# Nanobody substitutions against a uracil-DNA glycosylase-like protein

The target is a uracil-DNA glycosylase-like domain-containing protein from Alphaproteobacteria, possibly a single domain of it.

Target sequence: MIVQGFDPIADSDARILILGSMPGIASLEANQYYGHPRNAFWRIMGDVYGAGLKRPYAERTTILKEQGVAVWDVLKLCHREGSLDSNIKDEVPNDFERFFAHHPHIQRVVLNGGKASSSFERYVAPVFQELVVRSAPSTSPAYAAIRYEAKCERWRDALTAV

The binder is a 119-residue nanobody, numbered sequentially along its chain, not by an antibody scheme.

Starting sequence: EVQLVESGGGLVKPGGSLRLSCAASGFTVSDNKMFWFRQAPGKEREFVSAIGTDGSTLYADSVKGRFTISRDNAKNSLYLQMNSLRAEDTAVYYCVTRIENNDVWKYYWGQGTLVTVSS

The two are predicted to dock like this:
Amino acid sequence: MIVQGFDPIADSDARILILGSMPGIASLEANQYYGHPRNAFWRIMGDVYGAGLKRPYAERTTILKEQGVAVWDVLKLCHREGSLDSNIKDEVPNDFERFFAHHPHIQRVVLNGGKASSSFERYVAPVFQELVVRSAPSTSPAYAAIRYEAKCERWRDALTAV
Amino acid sequence: EVQLVESGGGLVKPGGSLRLSCAASGFTVSDNKMFWFRQAPGKEREFVSAIGTDGSTLYADSVKGRFTISRDNAKNSLYLQMNSLRAEDTAVYYCVTRIENNDVWKYYWGQGTLVTVSS
């Protein structure tokens, strides 16, 4: 199945870019970033920025943009069977050179999980030597290795620690 | 102080071979993810290969089967064996490491070594 990723959530004055690898099936069906009901992303955004699940999606994305937070994925297109990142093949990355030229205030990248991290290193890192890059535990419901409270603290540190 | 010094580049005919070396100091090669990247004239830098701390390897599709990444932990060095070279392999090749401190990743790049594949 050919999967196409979403346009970024971003204002031109964004300072932080959160990157996943590619939307999962639930996100594609909902046409929303991190649309799976058990994905921790929006719960974490609620705890860190007030952009949580009690708000409509449009309000959540508006709050993130007001906080200088952009959301995107590394991959523009890929071939994938199912929702697992391990099944991604024939990857086409997004155009990060153009993206960073239009968002010149981004100083930090937070990588959501292992596939986002490896894809970032393959396609994005060669373009930008000066970015501060932080990894964060995957928000996917498939990643159950750590409890929510610890996951949220790792995300808070990735997003806010100097 | 982290330093990466590449060597072994040069002029080679199509079908030939070269072995690139990268001498590392200020960090331990086996403790960090190591990479080769390249930049062809007029093109963006692109991924070539990586080796993880567990020894697992990854290659760009364009070089699979022709290039081999390896490291020598005793010499604190990274290598790229390049076989069956093609004109499109002409580029400056960079040794790169990712060093992680407290979940912050920093990338350190060598100066690069030029490989020219030409008849």
């Amino acid at each position: 199945m050919i999967v196409q990723g979403f346009d970024p959530i971003a204002d031109s004055d964004a300072r932080i870019l959160i990157l996943g690898s590619m939307p999962g099936i639930a996100s594609l069906e909902a046409n929303q970033y991190y649309g799976h009901p058990r994905n921790a992303f929006w719960r974490i955004m609620g705890d860190v920025y007030g952009a949580g699940l009690k708000r409509p999606y449009a309000e959540r994305t508006t709050i993130l943009k007001e906080q200088g937070v952009a959301v995107w994925d590394v991959l523009k297109l890929c071939h994938r069977e199912g929702s697992l990142d391990s099944n991604i093949k024939d990857e086409v990355p997004n155009d990060f050179e153009r993206f960073f030229a239009h968002h010149p205030h981004i100083q930090r990248v937070v990588l959501n999980g292992g596939k986002a991290s490896s894809s970032f290193e393959r396609y994005v890192a060669p373009v930008f030597q000066e970015l501060v890059v932080r990894s964060a535990p995957s928000t996917s419901p498939a990643y159950a290795a750590i409890r929510y409270e610890a996951k949220c603290e790792r995300w808070r540190d990735a997003l806010t620690a100097v | 102080e982290v330093q990466l010094v590449e060597s072994g580049g040069g002029l080679v005919k199509p079908g030939g071979s070269l072995r690139l070396s990268c001498a590392a100091s200020g960090f331990t090669v086996s403790d960090n993810k190591m990479f080769w990247f390249r930049q062809a004239p007029g093109k963006e830098r692109e991924f070539v290969s990586a080796i993880g701390t567990d020894g697992s390897t990854l290659y760009a599709d364009s070089v699979k089967g022709r290039f081999t990444i390896s490291r020598d932990n005793a010499k604190n060095s990274l290598y790229l064996q390049m076989n069956s070279l093609r004109a499109e392999d002409t580029a400056v090749y960079y040794c790169v490491t990712r060093i992680e401190n407290n979940d912050v990743w920093k990338y350190y790049w060598g100066q690069g070594t030029l490989v020219t594949v030409s008849s």

The site spans a helical stretch of the target bearing Glu121, Arg122, Ala125 and Pro126, a strand running from Val133 to Ser135, and nearby Arg154. All structures and effects here are predicted; none is measured. Each design is compared with the current lead, initially the starting nanobody, and only substitutions that improve on it carry forward.

## Around target Glu121 and the neighboring strand

Changing phenylalanine 35 to methionine gives predicted binding that is probably indistinguishable from the current lead's. In CDR1, the first binding loop, Phe35 rests against target Glu121. Methionine makes no lasting contact, but binder Lys33 now packs against that glutamate, which may compensate.

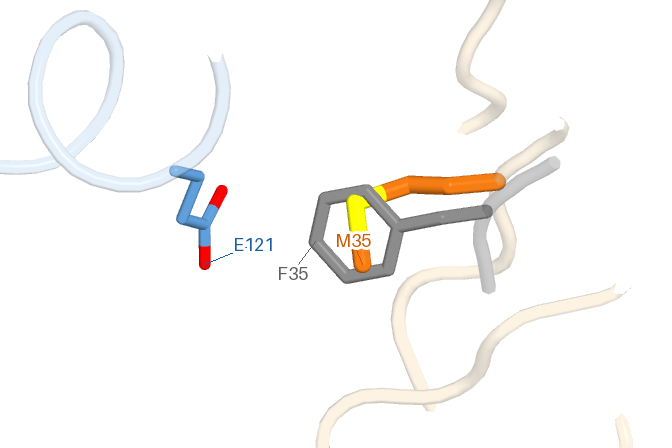
Phenylalanine 35 to methionine, with the old side chain in gray, the new one in orange and target Glu121 in blue. Dashes in these pictures mark polar contacts in a single prediction; only those that persist from model to model count as bonds in the text.

With valine 104 to tyrosine, predicted affinity for the target decreases. Val104, in the CDR3 loop, lies against target Arg134. The variant cannot be placed reliably, so a poor fit of the bulky ring beside the strand is only an inference.

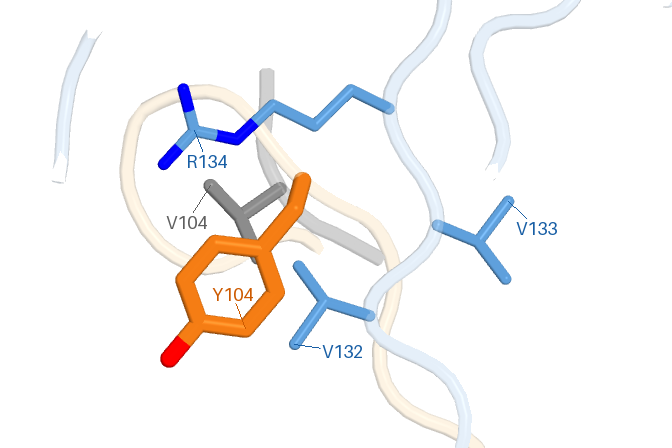
Valine 104 to tyrosine, overlaid on the lead's pose, with target Val132, Val133 and Arg134.

The computed verdict on lysine 33 to histidine is weaker binding. Lys33 in CDR1 forms a salt bridge with target Glu121, whereas the variant's position is uncertain. Histidine is shorter and mostly uncharged, so it plausibly cannot maintain that pairing.

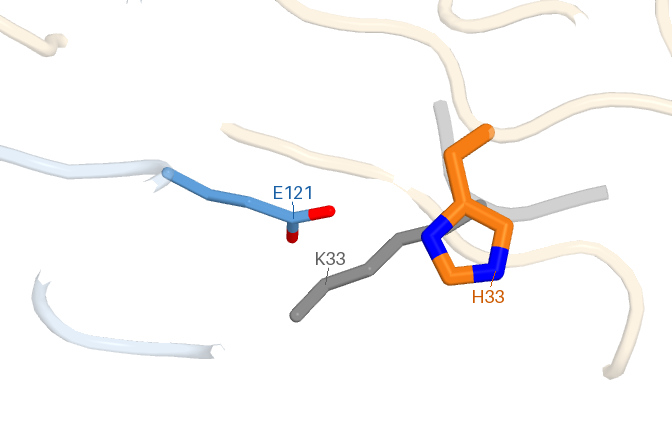
Lysine 33 to histidine, with target Glu121.

Modeling suggests that tyrosine 107 to alanine loosens binding. Tyr107 in CDR3 hydrogen-bonds to target Glu121 and packs against both it and Ala125. No dependable arrangement emerges for the variant, but a methyl group presumably covers too little of this helical surface.

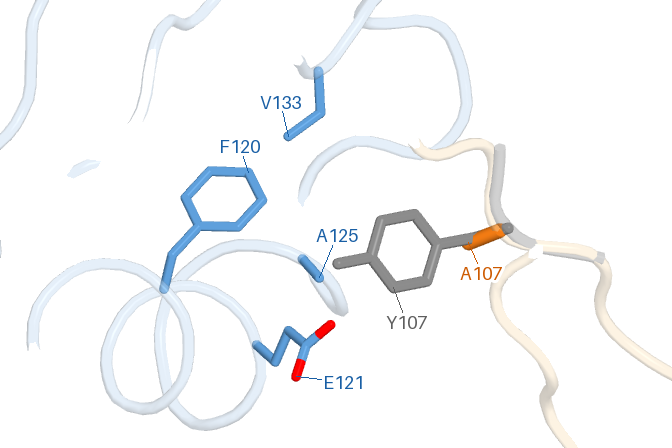
Tyrosine 107 to alanine, overlaid on the lead's pose, with target Phe120, Glu121 and Ala125.

Carrying tryptophan 105 to tyrosine and tyrosine 107 to lysine, the modeled complex appears less stable than the current lead. Binder Trp105 spans helix and strand, touching target Leu111, Ser117, Glu121, Val133 and Ser135, and pairs its backbone with Val133. This design shrinks that ring system and removes the ring at 107. Its binding geometry is unresolved, and neither substitution can be blamed alone.

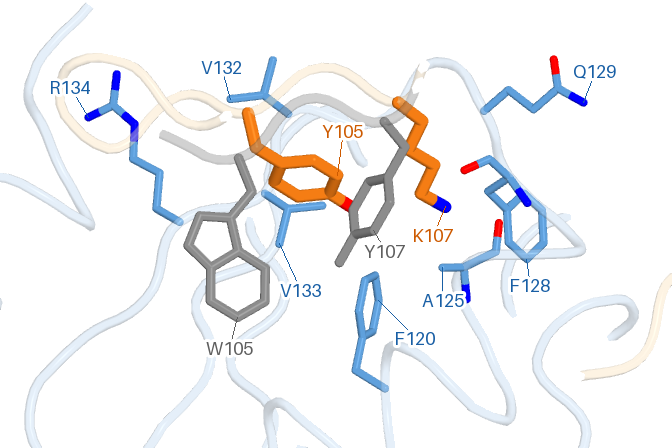
Tryptophan 105 to tyrosine and tyrosine 107 to lysine, overlaid on the lead's pose, with target Phe120, Ala125 and Val133.

## CDR3 beside target Arg134, Ser135 and Arg154

Relative to the current lead, phenylalanine 35 to methionine with aspartate 103 to isoleucine weakens the predicted association. Binder Asp103 makes a backbone hydrogen bond with target Ser135 and a salt bridge with Arg154; the variant's contacts cannot be assigned. Since Met35 alone is neutral, suspicion falls on Ile103, whose branching near the backbone may suit this spot poorly.

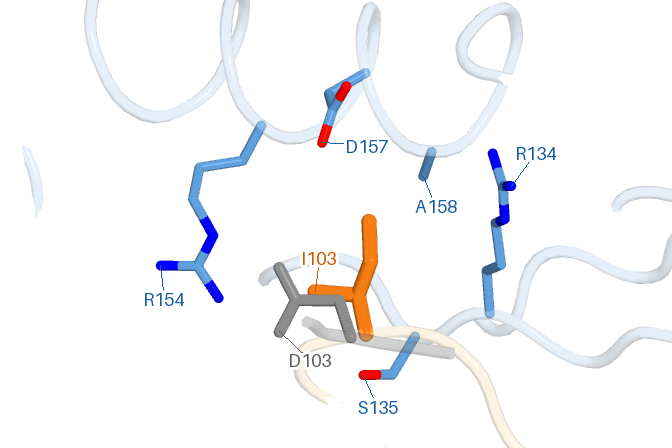
Aspartate 103 to isoleucine, with target Ser135, Arg154 and Asp157.

Changing aspartate 103 to tyrosine is predicted to give tighter binding. The backbone hydrogen bond to target Ser135 remains, while packing against Arg154 replaces the salt bridge. Binder Lys33 also gains packing against target Glu121. An aromatic ring can lie along an arginine side chain, which may be worth more here than a charge pair. This design becomes the current lead.

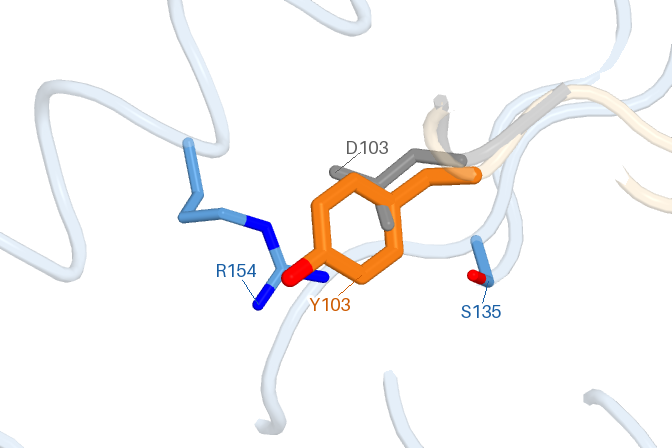
Aspartate 103 to tyrosine, with target Ser135 and Arg154.

With valine 104 to phenylalanine, affinity is expected to fall sharply. Valine's contact with target Arg134 gives way to a complex with no well-defined geometry. Together with the tyrosine result, this suggests that aromatic rings fit badly at binder position 104.

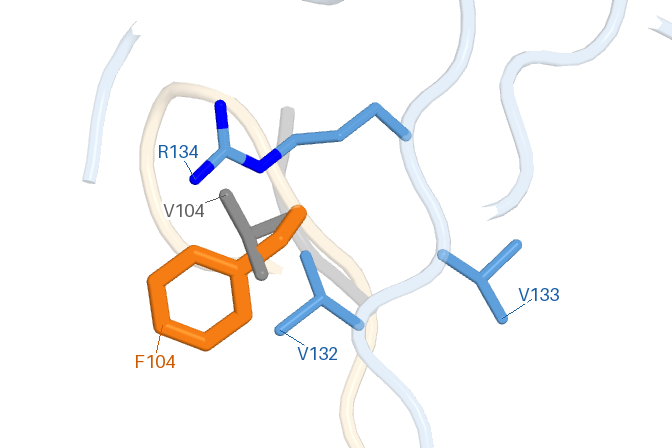
Valine 104 to phenylalanine, with target Val132, Val133 and Arg134.

The computed verdict on tyrosine 103 to aspartate with valine 104 to glutamine is much weaker binding. The side chains that lie against target Arg154 and Arg134 are both replaced, and the variant has no trustworthy placement. Undoing the Tyr103 gain probably contributes, but glutamine's share is not isolated.

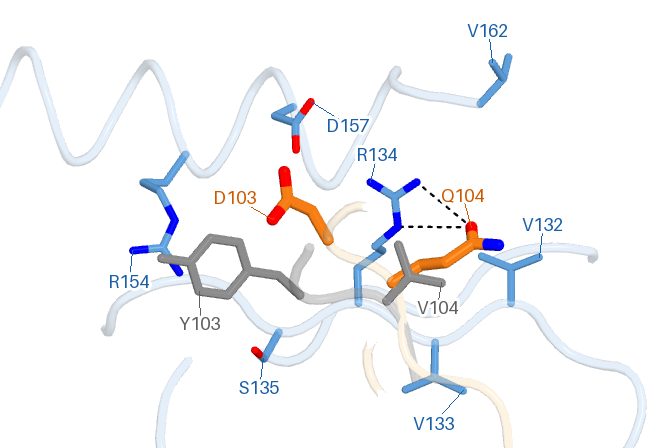
Tyrosine 103 to aspartate and valine 104 to glutamine, with target Arg134, Ser135 and Arg154.

## CDR2 and target Arg122

The modeled complex suggests that glycine 52 to aspartate with leucine 58 to aspartate tightens binding. Neither original CDR2 residue touches the target consistently, nor does Asp52. Asp58, however, forms a salt bridge with target Arg122, and the backbone of binder Tyr59 gains a hydrogen bond to the same arginine. In exchange, binder Asp61 loses its salt bridge to that arginine, and Lys33 and Trp105 stop packing against target Glu121.

The contacts point toward Asp58, although the substitutions are not tested separately. Both join Tyr103 in the current lead.

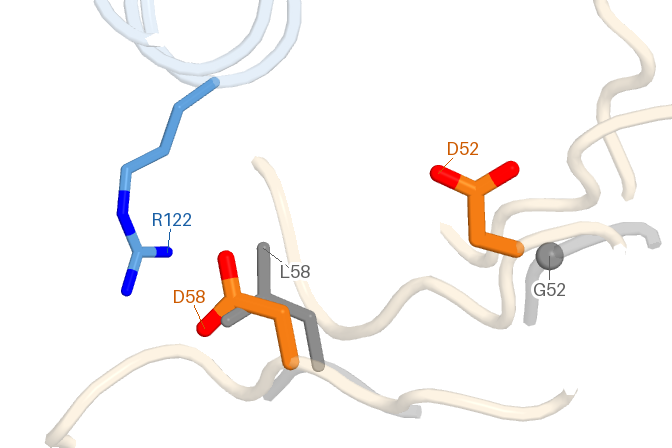
Glycine 52 to aspartate and leucine 58 to aspartate, with target Arg122.

## CDR3 across the strand and helix

Carrying valine 104 to arginine, the modeled complex appears as stable as the current lead. Arginine still packs against target Arg134 and adds a salt bridge to target Asp157, but it also brings positive charge close to Arg134. Attraction and repulsion may cancel, and the lead keeps valine.

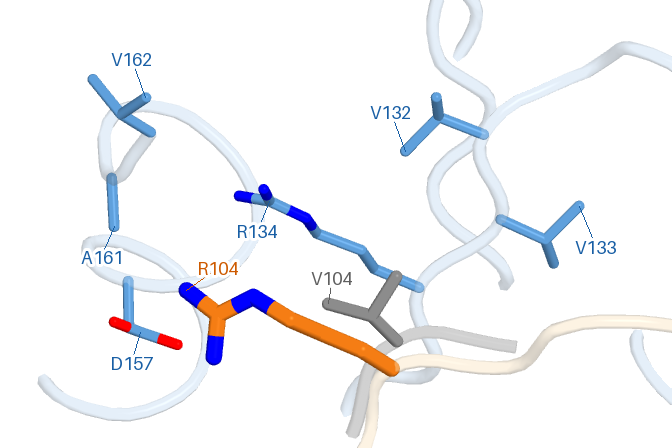
Valine 104 to arginine, with target Arg134 and Asp157.

Relative to the current lead, tyrosine 103 to methionine with tyrosine 107 to tryptophan greatly weakens the predicted association. Met103 preserves the contacts with target Ser135 and Arg154. In this lead, Tyr107 packs against target Phe120 and Glu121 and hydrogen-bonds to the latter; Trp107 lies against Glu121 and Ala125 without that bond. Binder Lys33 and Trp105 gain some packing. These modest changes explain neither the size of the loss nor which substitution causes it.

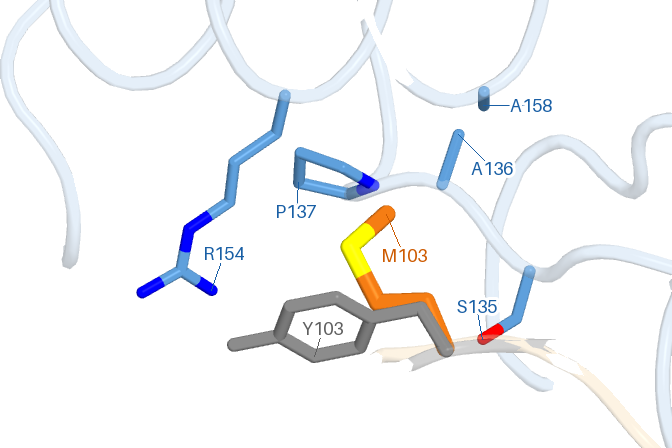
Tyrosine 103 to methionine, with target Ser135 and Arg154.

Changing tyrosine 107 to lysine is predicted to give far looser binding. The nanobody shifts, and position 107 leaves target Phe120 and Glu121 for Ala125, Phe128 and Gln129. Binder Tyr103 moves from target Ser135 and Arg154 to Val133 and Arg134, while Val104 trades target Arg134 for Glu130. New hydrogen bonds form, but apparently do not repay the loop's displacement.

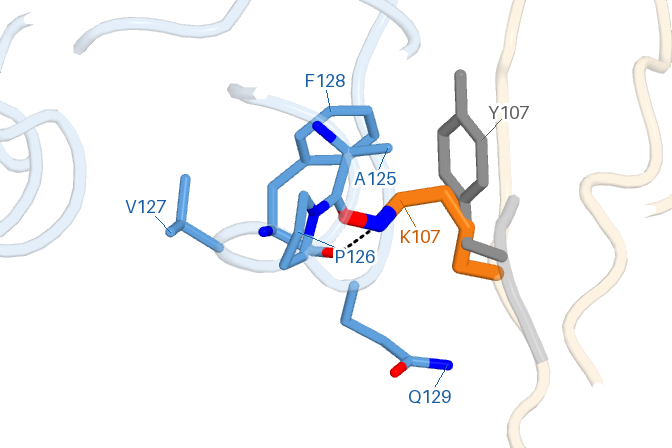
Tyrosine 107 to lysine, with the lead overlaid on the new pose, beside target Ala125, Phe128 and Gln129.

With arginine 98 to methionine and tyrosine 103 to leucine, predicted affinity drops steeply. Methionine cannot reproduce the salt bridge from binder Arg98 to target Glu121, and leucine offers no ring to lay against target Arg154. The variant's placement is uncertain, and either substitution, or both, could be responsible.

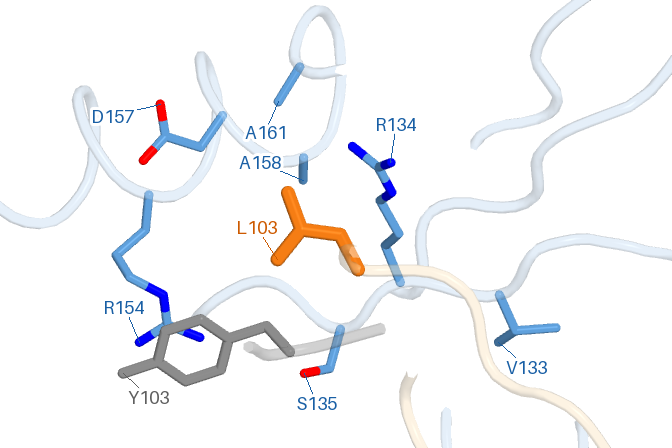
Tyrosine 103 to leucine, overlaid on the lead's pose, with target Arg134, Ser135 and Arg154.

The computed verdict on valine 104 to glycine is much weaker binding. Glycine only grazes target Val133 and Arg134. The neighboring binder residue, Tyr103, loses its hold on target Ser135 and Arg154 and touches Val162 instead. Valine thus seems to steady the loop as well as pack against Arg134.

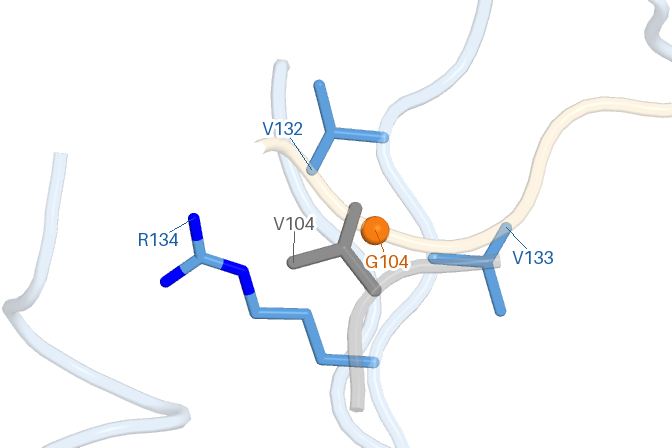
Valine 104 to glycine, with target Val132, Val133 and Arg134.

Modeling suggests that tyrosine 59 to phenylalanine with tyrosine 107 to arginine loosens binding greatly. The new contacts cannot be read reliably. Binder Tyr59 reaches target Arg122 through its backbone, which phenylalanine shares, so losing the ring that meets target Phe120 and Glu121 at position 107 is the likelier cause, though it is not isolated.

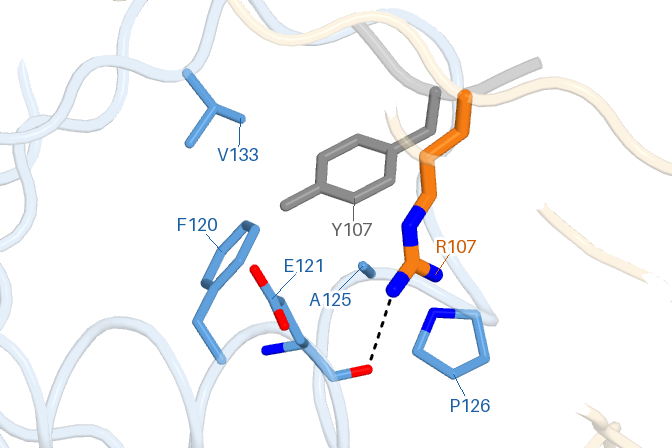
Tyrosine 107 to arginine, with target Phe120, Glu121 and Ala125.

Carrying tyrosine 107 to histidine, the modeled complex appears far less stable than the current lead. Histidine keeps a hydrogen bond to target Glu121 but no longer packs against it or Phe120, although binder Arg98 and Trp105 gain packing on that glutamate. Nonpolar contact at 107 seems to matter more than the hydrogen bond.

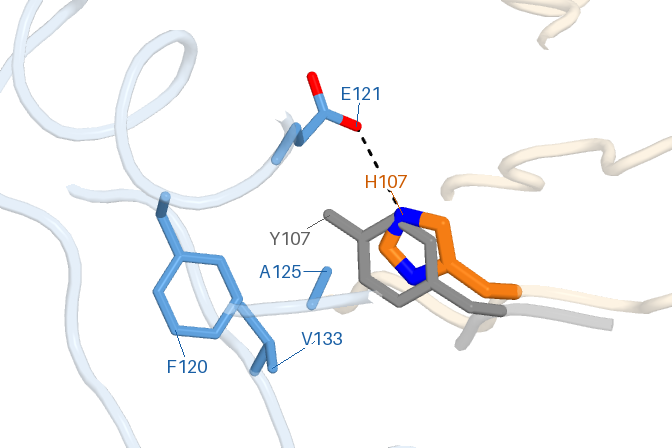
Tyrosine 107 to histidine, with target Phe120, Glu121 and Ala125.

Relative to the current lead, tyrosine 107 to phenylalanine greatly strengthens the predicted association. The hydrogen bond to target Glu121 disappears, but the ring now meets Ala125 as well as Phe120 and Glu121. Binder Lys33 and Trp105 also regain their packing against that glutamate. Without a hydroxyl to accommodate, the ring may settle more closely onto the helix. This substitution carries forward.

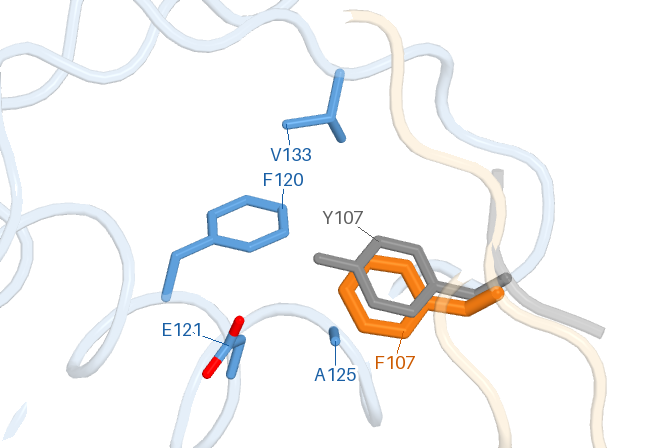
Tyrosine 107 to phenylalanine, with target Phe120, Glu121 and Ala125.

## The whole interface

The best design combines Asp52, Asp58, Tyr103 and Phe107, and is predicted to bind far better than the starting nanobody.

Final sequence: EVQLVESGGGLVKPGGSLRLSCAASGFTVSDNKMFWFRQAPGKEREFVSAIDTDGSTDYADSVKGRFTISRDNAKNSLYLQMNSLRAEDTAVYYCVTRIENNYVWKFYWGQGTLVTVSS

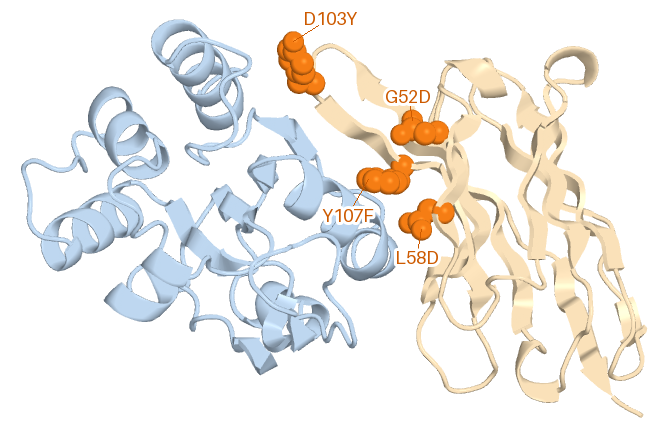
The final complex, with the target in pale blue, the binder in pale orange and the side chains that differ from the start as orange spheres.

The predictions favor a CDR3 that pairs its backbone with the target strand and presents tyrosine at 103 to target Arg154, tryptophan at 105 between strand and helix, and phenylalanine at 107 against the helix. Position 104 suits valine and tolerates arginine. Around this core, they favor complementary charges: binder Lys33 and Arg98 for target Glu121, and binder Asp58 for target Arg122. The evidence for positions 58, 98 and 105 rests on contacts and paired substitutions. Framework rings, never varied here, add packing: binder Phe37 and Trp109 against target Pro126, and binder Phe47 against target Arg122.

The predictions argue against histidine at 33, glycine or aromatic rings at 104, and alanine, histidine or positively charged side chains at 107, where a nonpolar ring fares best even at the cost of a hydrogen bond.